# A nanobody on a glycolipid transfer protein domain: what each mutation does

Our target is a glycolipid transfer protein domain-containing protein from Mollusca; the sequence may be one domain of it. Proteins of this family carry glycolipids between membranes. The binder is a nanobody, a single antibody domain that reaches its target mainly through three loops, CDR1 to CDR3.

Everything here is computed, not measured: the complexes are model-generated, and each outcome is a prediction obtained by scoring those interfaces.

Target sequence: MATFNKDKKHDFNLEIVLDSFKKCISEDQKVILLEYLSAYHELCRFFKLTGQIFSFVARDLEKKMKAIEYHLNSQHGNSYKTVQSMVAFEVQNKTALVKHPHAAGTRTLIRLHQALEFILAFMIRIREGDEHELMSKLAWEVYIETLYQHHGWFTRKLAALAVYMLPTKKQLIDVMCKHDYDRVMELVQQVVETGQPVYNMIQEVLKSNDLLHAL

Starting nanobody: QVQLQESGGGLVQAGGSLRLSCAASERLSSFASMGWFRQAPGREREFLAQIFVALGITYYAESVKDRTTISRDNAKNTVYLEMNNLNADDTGIYFCAASLDIWEGDEDEMDYWGQGTQVTVSS

Residues are numbered sequentially along each chain, not by an antibody scheme.

The site is mostly helical and has two characters. One part is greasy and aromatic: target I53, F56, W153, F154, L158 and L161. The other is charged, with target K64, K99, R107 and R111 supplying positive charge and D60 a negative one. In the starting design, CDR2 packs mainly on the greasy part, while CDR3 brings several acids to the basic residues. Each variant below changes the current lead, the best design so far.

## 1. D101S

We begin in CDR3. Binder D101 forms a salt bridge with target K64, but it also sits close to target D60, which carries the same charge. The mutation D101S swaps the acid for a small, neutral, polar side chain.

The prediction is a loss, and the current lead stays. The model gives no reliable placement for S101, so its new contacts can't be read. A likely reason is that serine cannot replace the charge pairing with K64, which seems to matter more than relief from D60.

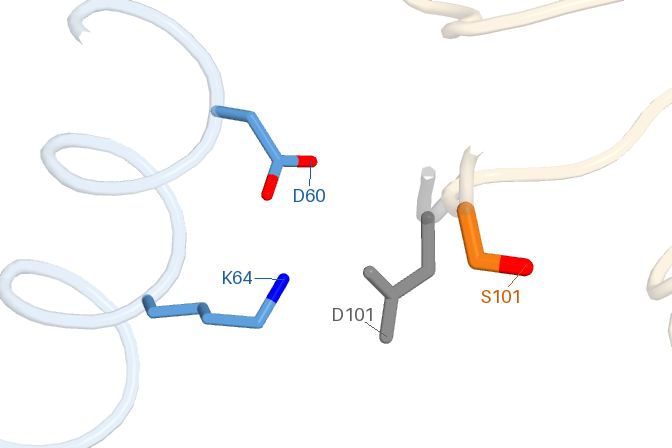
Close-up of D101S laid onto the earlier design's pose, with the old side chain in gray, the new one in orange and target residues D60 and K64 in blue. The close-ups each come from a single predicted structure, whose polar contacts are dashed; the text counts only contacts that most of the models share.

## 2. E104L and D111F

Two CDR3 acids change together. Binder E104 forms salt bridges with target R107 and R111. Binder D111 pairs with target K99, and it also hydrogen-bonds to and packs against H100. E104L and D111F make both positions hydrophobic.

This pair is predicted to diminish binding by a wide margin, so the lead is unchanged. Neither new side chain has a trustworthy modelled position. Losing two negative charges opposite a basic patch probably hurts, but the pair can't tell us how much each mutation costs.

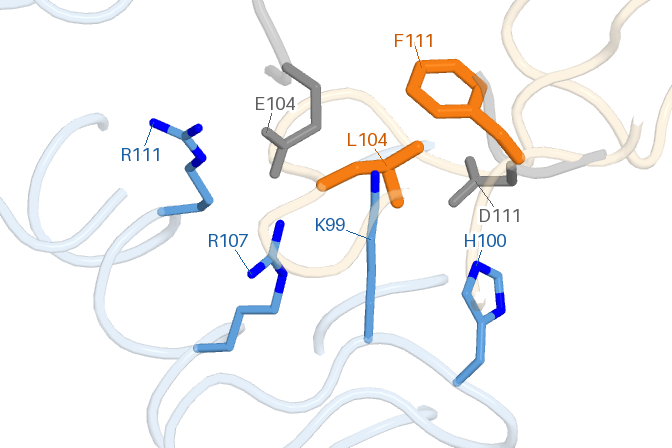
Close-up of E104L and D111F laid onto the earlier design's pose, with target residues K99, H100, R107 and R111.

## 3. D106E

Also in CDR3, binder D106 has no steady contact with the target in this lead. D106E keeps the negative charge and lengthens the side chain.

The prediction is essentially level, and the lead stays as it was. E106 does reach the target, packing on G152 and hydrogen-bonding to the backbone of W153. Elsewhere, binder L55 loses its packing on target I53, which may offset the gain.

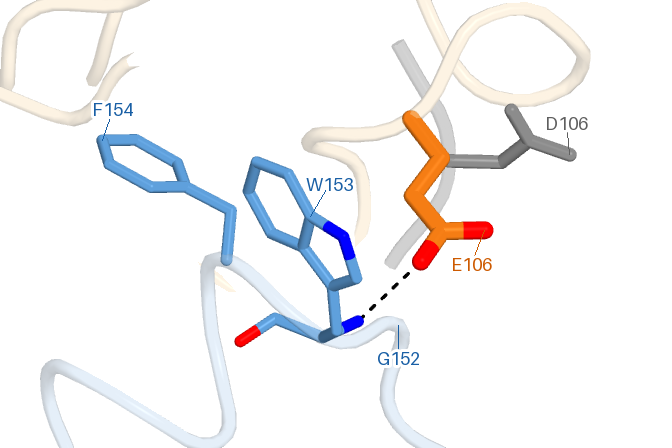
Close-up of D106E, with target residues G152, W153 and F154.

## 4. I102P

Binder I102, in CDR3, packs on target F56, V57 and D60, while its own backbone hydrogen-bonds to D60 and T155. I102P replaces it with proline, whose ring ties the side chain back to the backbone.

Here the predicted loss is large, and the lead is kept. The model offers no dependable pose for P102. Proline stiffens the chain and has less backbone hydrogen-bonding capacity, a plausible problem where the backbone itself contacts the target.

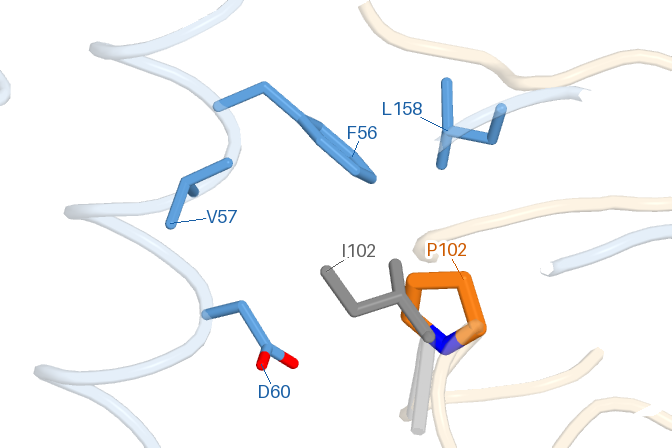
Close-up of I102P laid onto the earlier design's pose, with target residues F56, V57, D60 and L158.

## 5. L55R

We move to CDR2, where binder L55 packs on target Q52, I53 and F56. L55R puts a long, positively charged side chain there.

This mutation is expected to hurt badly, and the lead doesn't move. The position of R55 is too uncertain to interpret. The likely difficulty is placing a charge where leucine had been packing against mostly nonpolar neighbors.

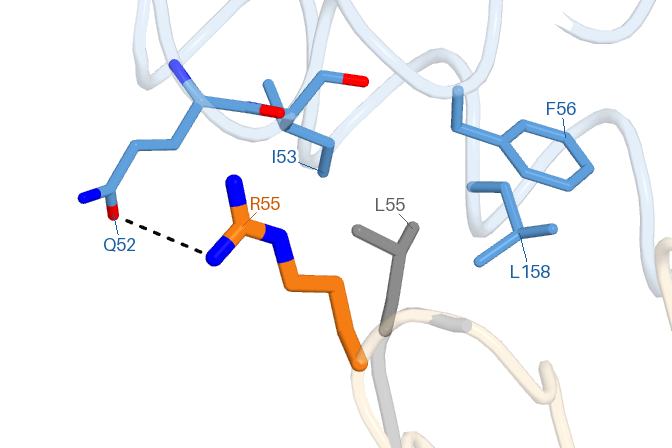
Close-up of L55R laid onto the earlier design's pose, with target residues Q52, I53, F56 and L158.

## 6. F52I

Binder F52, also in CDR2, packs on target F56, F154 and L158. F52I keeps the position hydrophobic but removes the aromatic ring.

The variant comes out behind in the prediction, so the lead stands. I52 still packs on F56 and F154 but no longer on L158. Binder E109 gains salt bridges with target K99 and R107, yet these don't rescue the result. The smaller, non-aromatic side chain probably fills this greasy area less well.

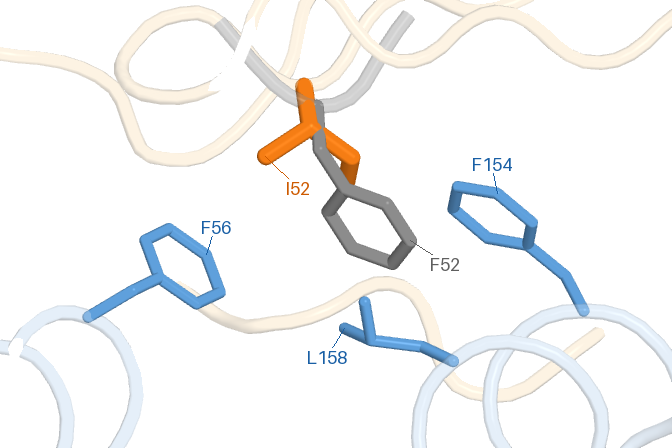
Close-up of F52I, with target residues F56, F154 and L158.

## 7. Y59F

Binder Y59, at the far end of CDR2, packs on target W153 and K157. Y59F removes only the hydroxyl group and leaves the ring.

No real change is predicted, and the lead is retained. F59 packs on the same two residues, so the shared ring may be enough in this background. Nearby, binder D106 gains contacts with G152 and the W153 backbone, while Y112 stops packing on H100.

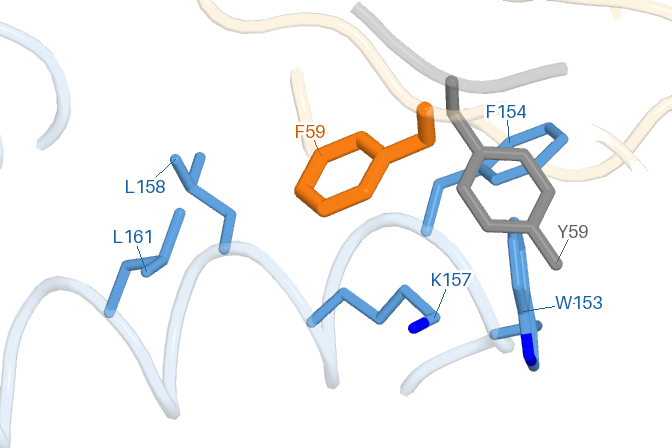
Close-up of Y59F, with target residues W153, F154, K157, L158 and L161.

## 8. F31L

In CDR1, binder F31 makes only marginal contact with target K63. F31L exchanges the ring for a smaller hydrophobic side chain.

This one is predicted to boost binding, and it becomes the current lead. L31 itself has no steady contact with the target. Around it, binder S33 now packs on F154 and W103 gains contacts with T155, but W103 loses its hydrogen bond to D60 and L55 its packing on I53. This mixture doesn't explain the gain.

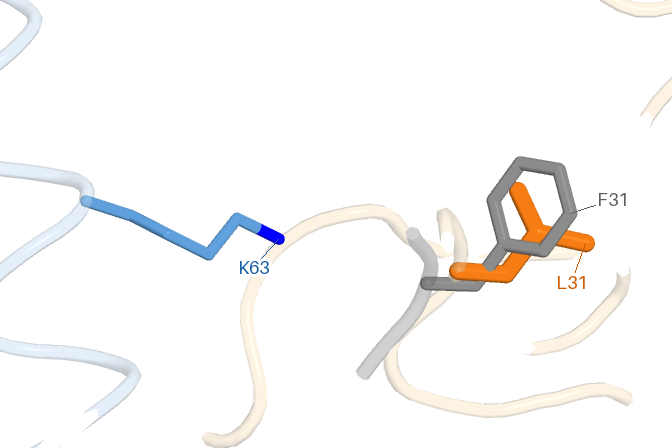
Close-up of F31L, with target residue K63.

## 9. F52W

Back to CDR2 position 52, where the lead still has phenylalanine packing on target F56, F154 and L158. F52W installs a larger aromatic side chain.

A predicted gain follows, and F52W is carried forward with F31L. W52 keeps all three contacts and adds T155. The extra aromatic surface is a reasonable explanation, in line with the loss seen for the smaller isoleucine.

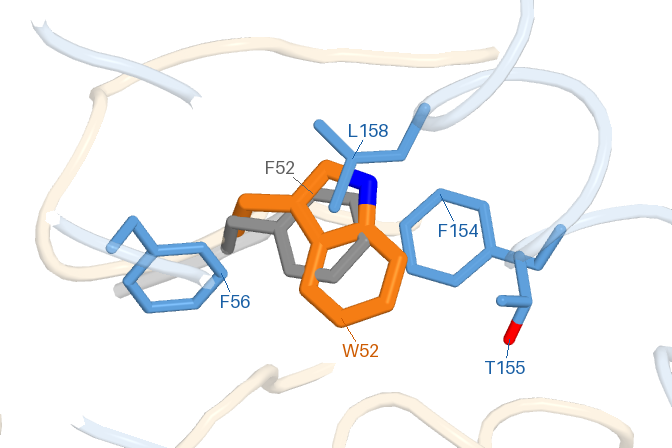
Close-up of F52W, with target residues F56, F154, T155 and L158.

## 10. Y59F

Y59F returns, now on the improved lead, where binder Y59 packs on target F154 and K157.

This time the mutation is expected to hurt, and tyrosine stays. F59 packs on the same two residues, so the listed contacts don't account for the loss. The hydroxyl's value may depend on the surrounding design.

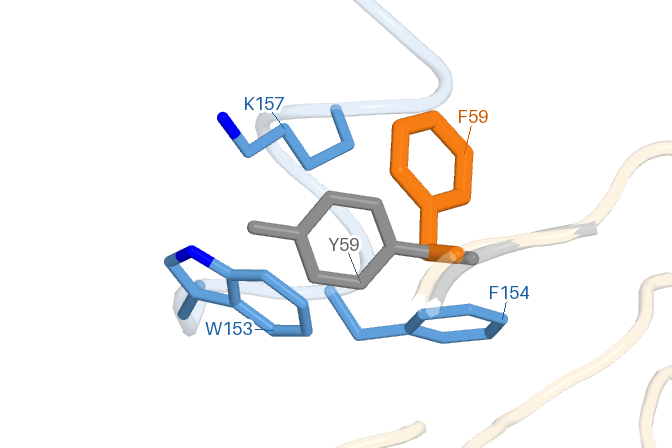
Close-up of Y59F, with target residues W153, F154 and K157.

## 11. A54E

Binder A54, in CDR2, packs on target F56. A54E introduces a longer, negatively charged side chain.

The variant comes out ahead in the prediction and is the new current lead. E54 still packs on F56 and adds a salt bridge with target R59. That pairing of opposite charges is the probable source of the gain.

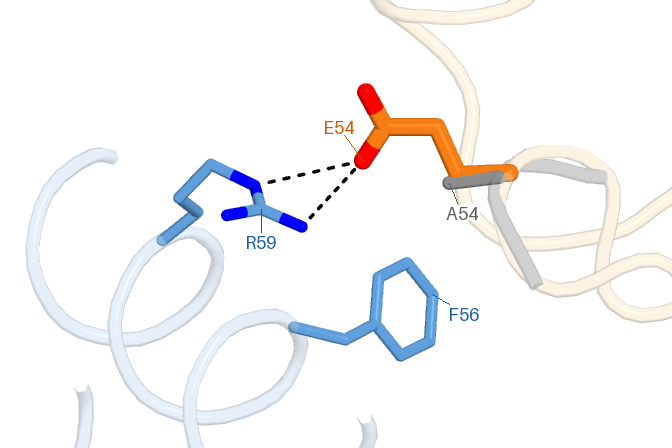
Close-up of A54E, with target residues F56 and R59.

## 12. A32S

In CDR1, binder A32 only grazes target F56. A32S adds a small hydroxyl group.

Predicted binding holds steady, and the lead is unchanged. S32 makes the same slight contact, so a small change at the edge of the interface plausibly has little to act on.

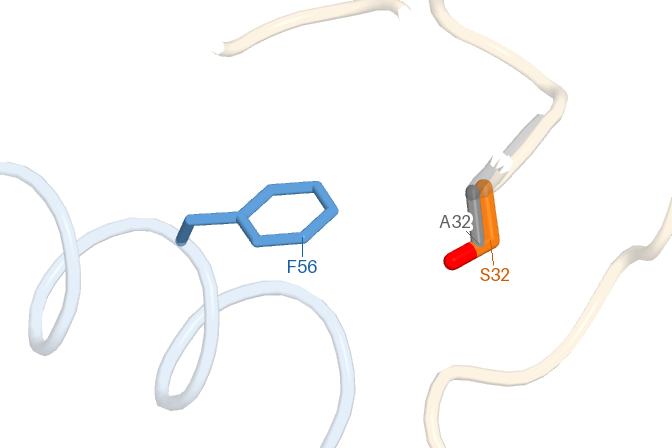
Close-up of A32S, with target residue F56.

## 13. D101S and D106E

Two earlier mutations now come together. In this lead, binder D101 again pairs with target K64 near D60, and D106 packs on G152 and hydrogen-bonds to the backbone of W153 and F154.

The double variant is predicted to lose ground, so neither mutation is kept. S101 hydrogen-bonds to D60 and K64, while E106 adds packing on W153 but gives up the F154 backbone bond. The lost charge at 101 is the likelier culprit, since D101S alone also hurts and D106E alone was neutral, though both tests used an earlier lead.

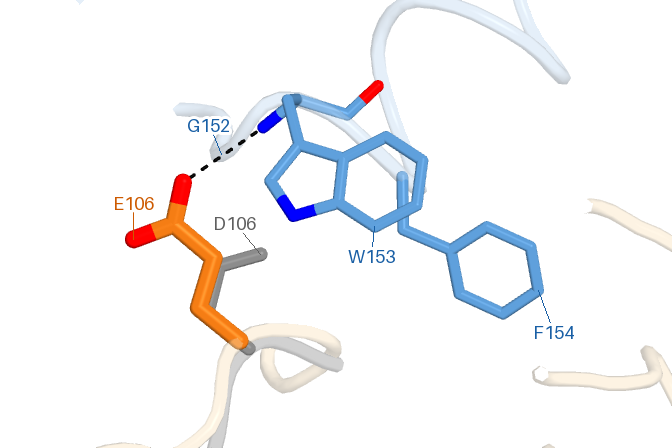
Close-up of D106E from the double variant, with target residues G152, W153 and F154.

## 14. Y59I

Binder Y59 is still packing on target F154 and K157. Y59I removes the aromatic ring altogether.

A predicted loss results, and Y59 remains. I59 packs on W153 and F154 but loses K157, and W52 gives up T155. Isoleucine is probably a poorer partner than tyrosine for this aromatic surface.

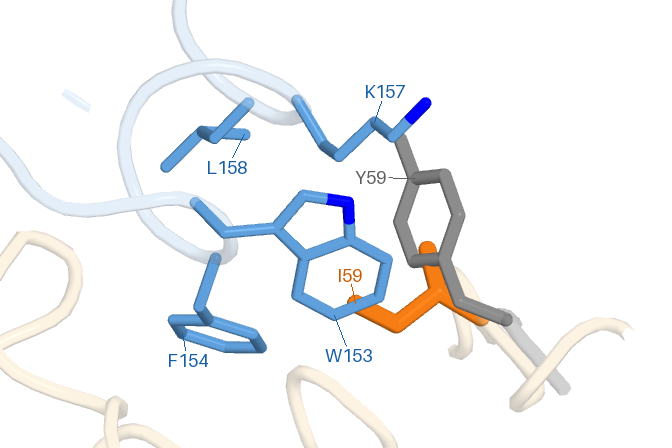
Close-up of Y59I, with target residues W153, F154, K157 and L158.

## 15. A32S and W103E

A32S comes back alongside W103E in CDR3. Binder A32 grazes F56. W103 packs widely, on target L61, K64, R111, A115, L147 and H151, and hydrogen-bonds to Q114 and H151.

Together they are predicted to improve binding, and both enter the current lead. E103 forms a salt bridge with K64 and packs on R111 and H151, but lies near the like-charged D60. D101 also gains a salt bridge with K99. Since A32S alone was neutral on this same lead, W103E probably carries the gain, perhaps because a bulky aromatic suits this polar, charged area poorly.

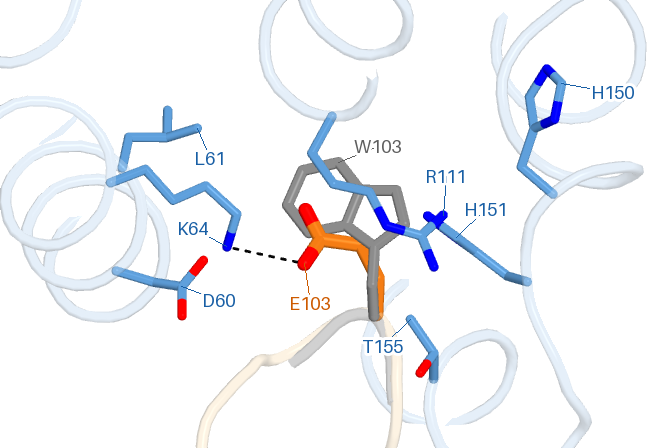
Close-up of W103E, with target residues D60, L61, K64, R111, H150, H151 and T155.

## 16. Q50L

Binder Q50, in CDR2, packs on target F154. Q50L substitutes a hydrophobic side chain of similar size.

The prediction is a loss, and glutamine stays. L50 still packs on F154, and L55 and I102 both gain packing on L158. Against that, D101 loses its salt bridge with K64, one possible reason why the added greasy contacts don't pay off.

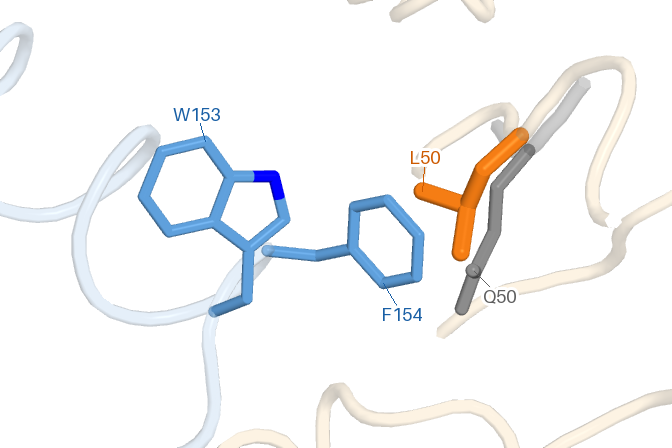
Close-up of Q50L, with target residues W153 and F154.

## 17. E103A

Binder E103 pairs with target K64, packs on R111 and H151, and sits near D60. E103A trims it to a small, neutral side chain.

The outcome is predicted to be a draw, and the lead keeps E103. A103 packs only on R111, and D101 loses its salt bridge with K99. Losing the K64 attraction may be balanced by losing the repulsion from D60.

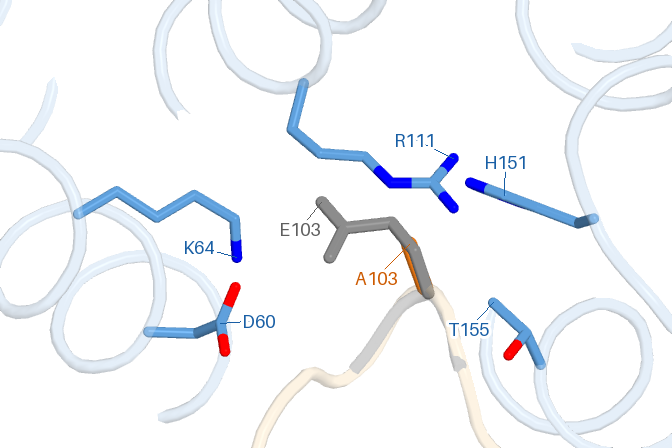
Close-up of E103A, with target residues D60, K64, R111, H151 and T155.

## The final design, and what this target wants

The overall best design carries F31L, A32S, F52W, A54E and W103E, with a large predicted gain over the start.

Final nanobody: QVQLQESGGGLVQAGGSLRLSCAASERLSSLSSMGWFRQAPGREREFLAQIWVELGITYYAESVKDRTTISRDNAKNTVYLEMNNLNADDTGIYFCAASLDIEEGDEDEMDYWGQGTQVTVSS

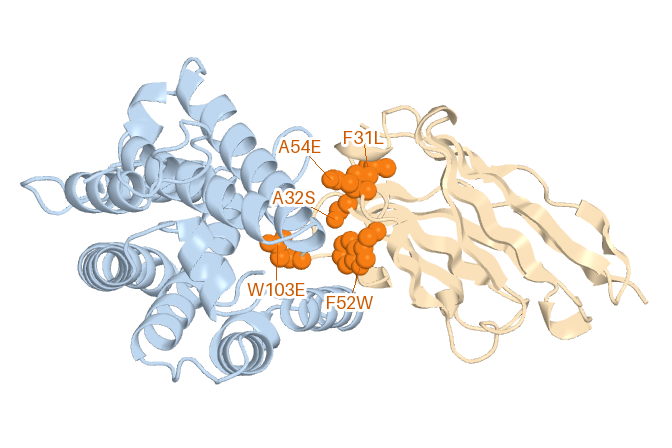
The whole final complex, with the target in pale blue, the binder in pale orange and the side chains that differ from the start as orange spheres.

For the greasy part of the target, the predictions favor a broad aromatic side chain at binder position 52, where tryptophan beats phenylalanine and phenylalanine beats isoleucine. Position 55 should stay hydrophobic and uncharged. Tyrosine is the safest choice at 59: phenylalanine is neutral in one background and worse in another, and isoleucine is worse. Position 50 favors glutamine over leucine, so more grease is not always better. At 102, isoleucine works and proline should be avoided.

For the charged part, keep an acid at 101 to face K64. Acids at 104 and 111 suit the basic residues K99, R107 and R111, though those two were only tested together. Glutamate at 54 is favored, probably through R59. Position 103 doesn't appear to need its charge, since alanine does as well as glutamate; what the predictions disfavor there is tryptophan, with the small caveat that A32S changed alongside it. At 106, aspartate and glutamate look interchangeable when tested alone.

At the edge, leucine is preferred over phenylalanine at 31 for reasons the contacts don't show, and serine at 32 is neutral. The broad lesson is to match each part of the surface: aromatic bulk over F56, F154 and L158, and negative charge where lysines and arginines wait.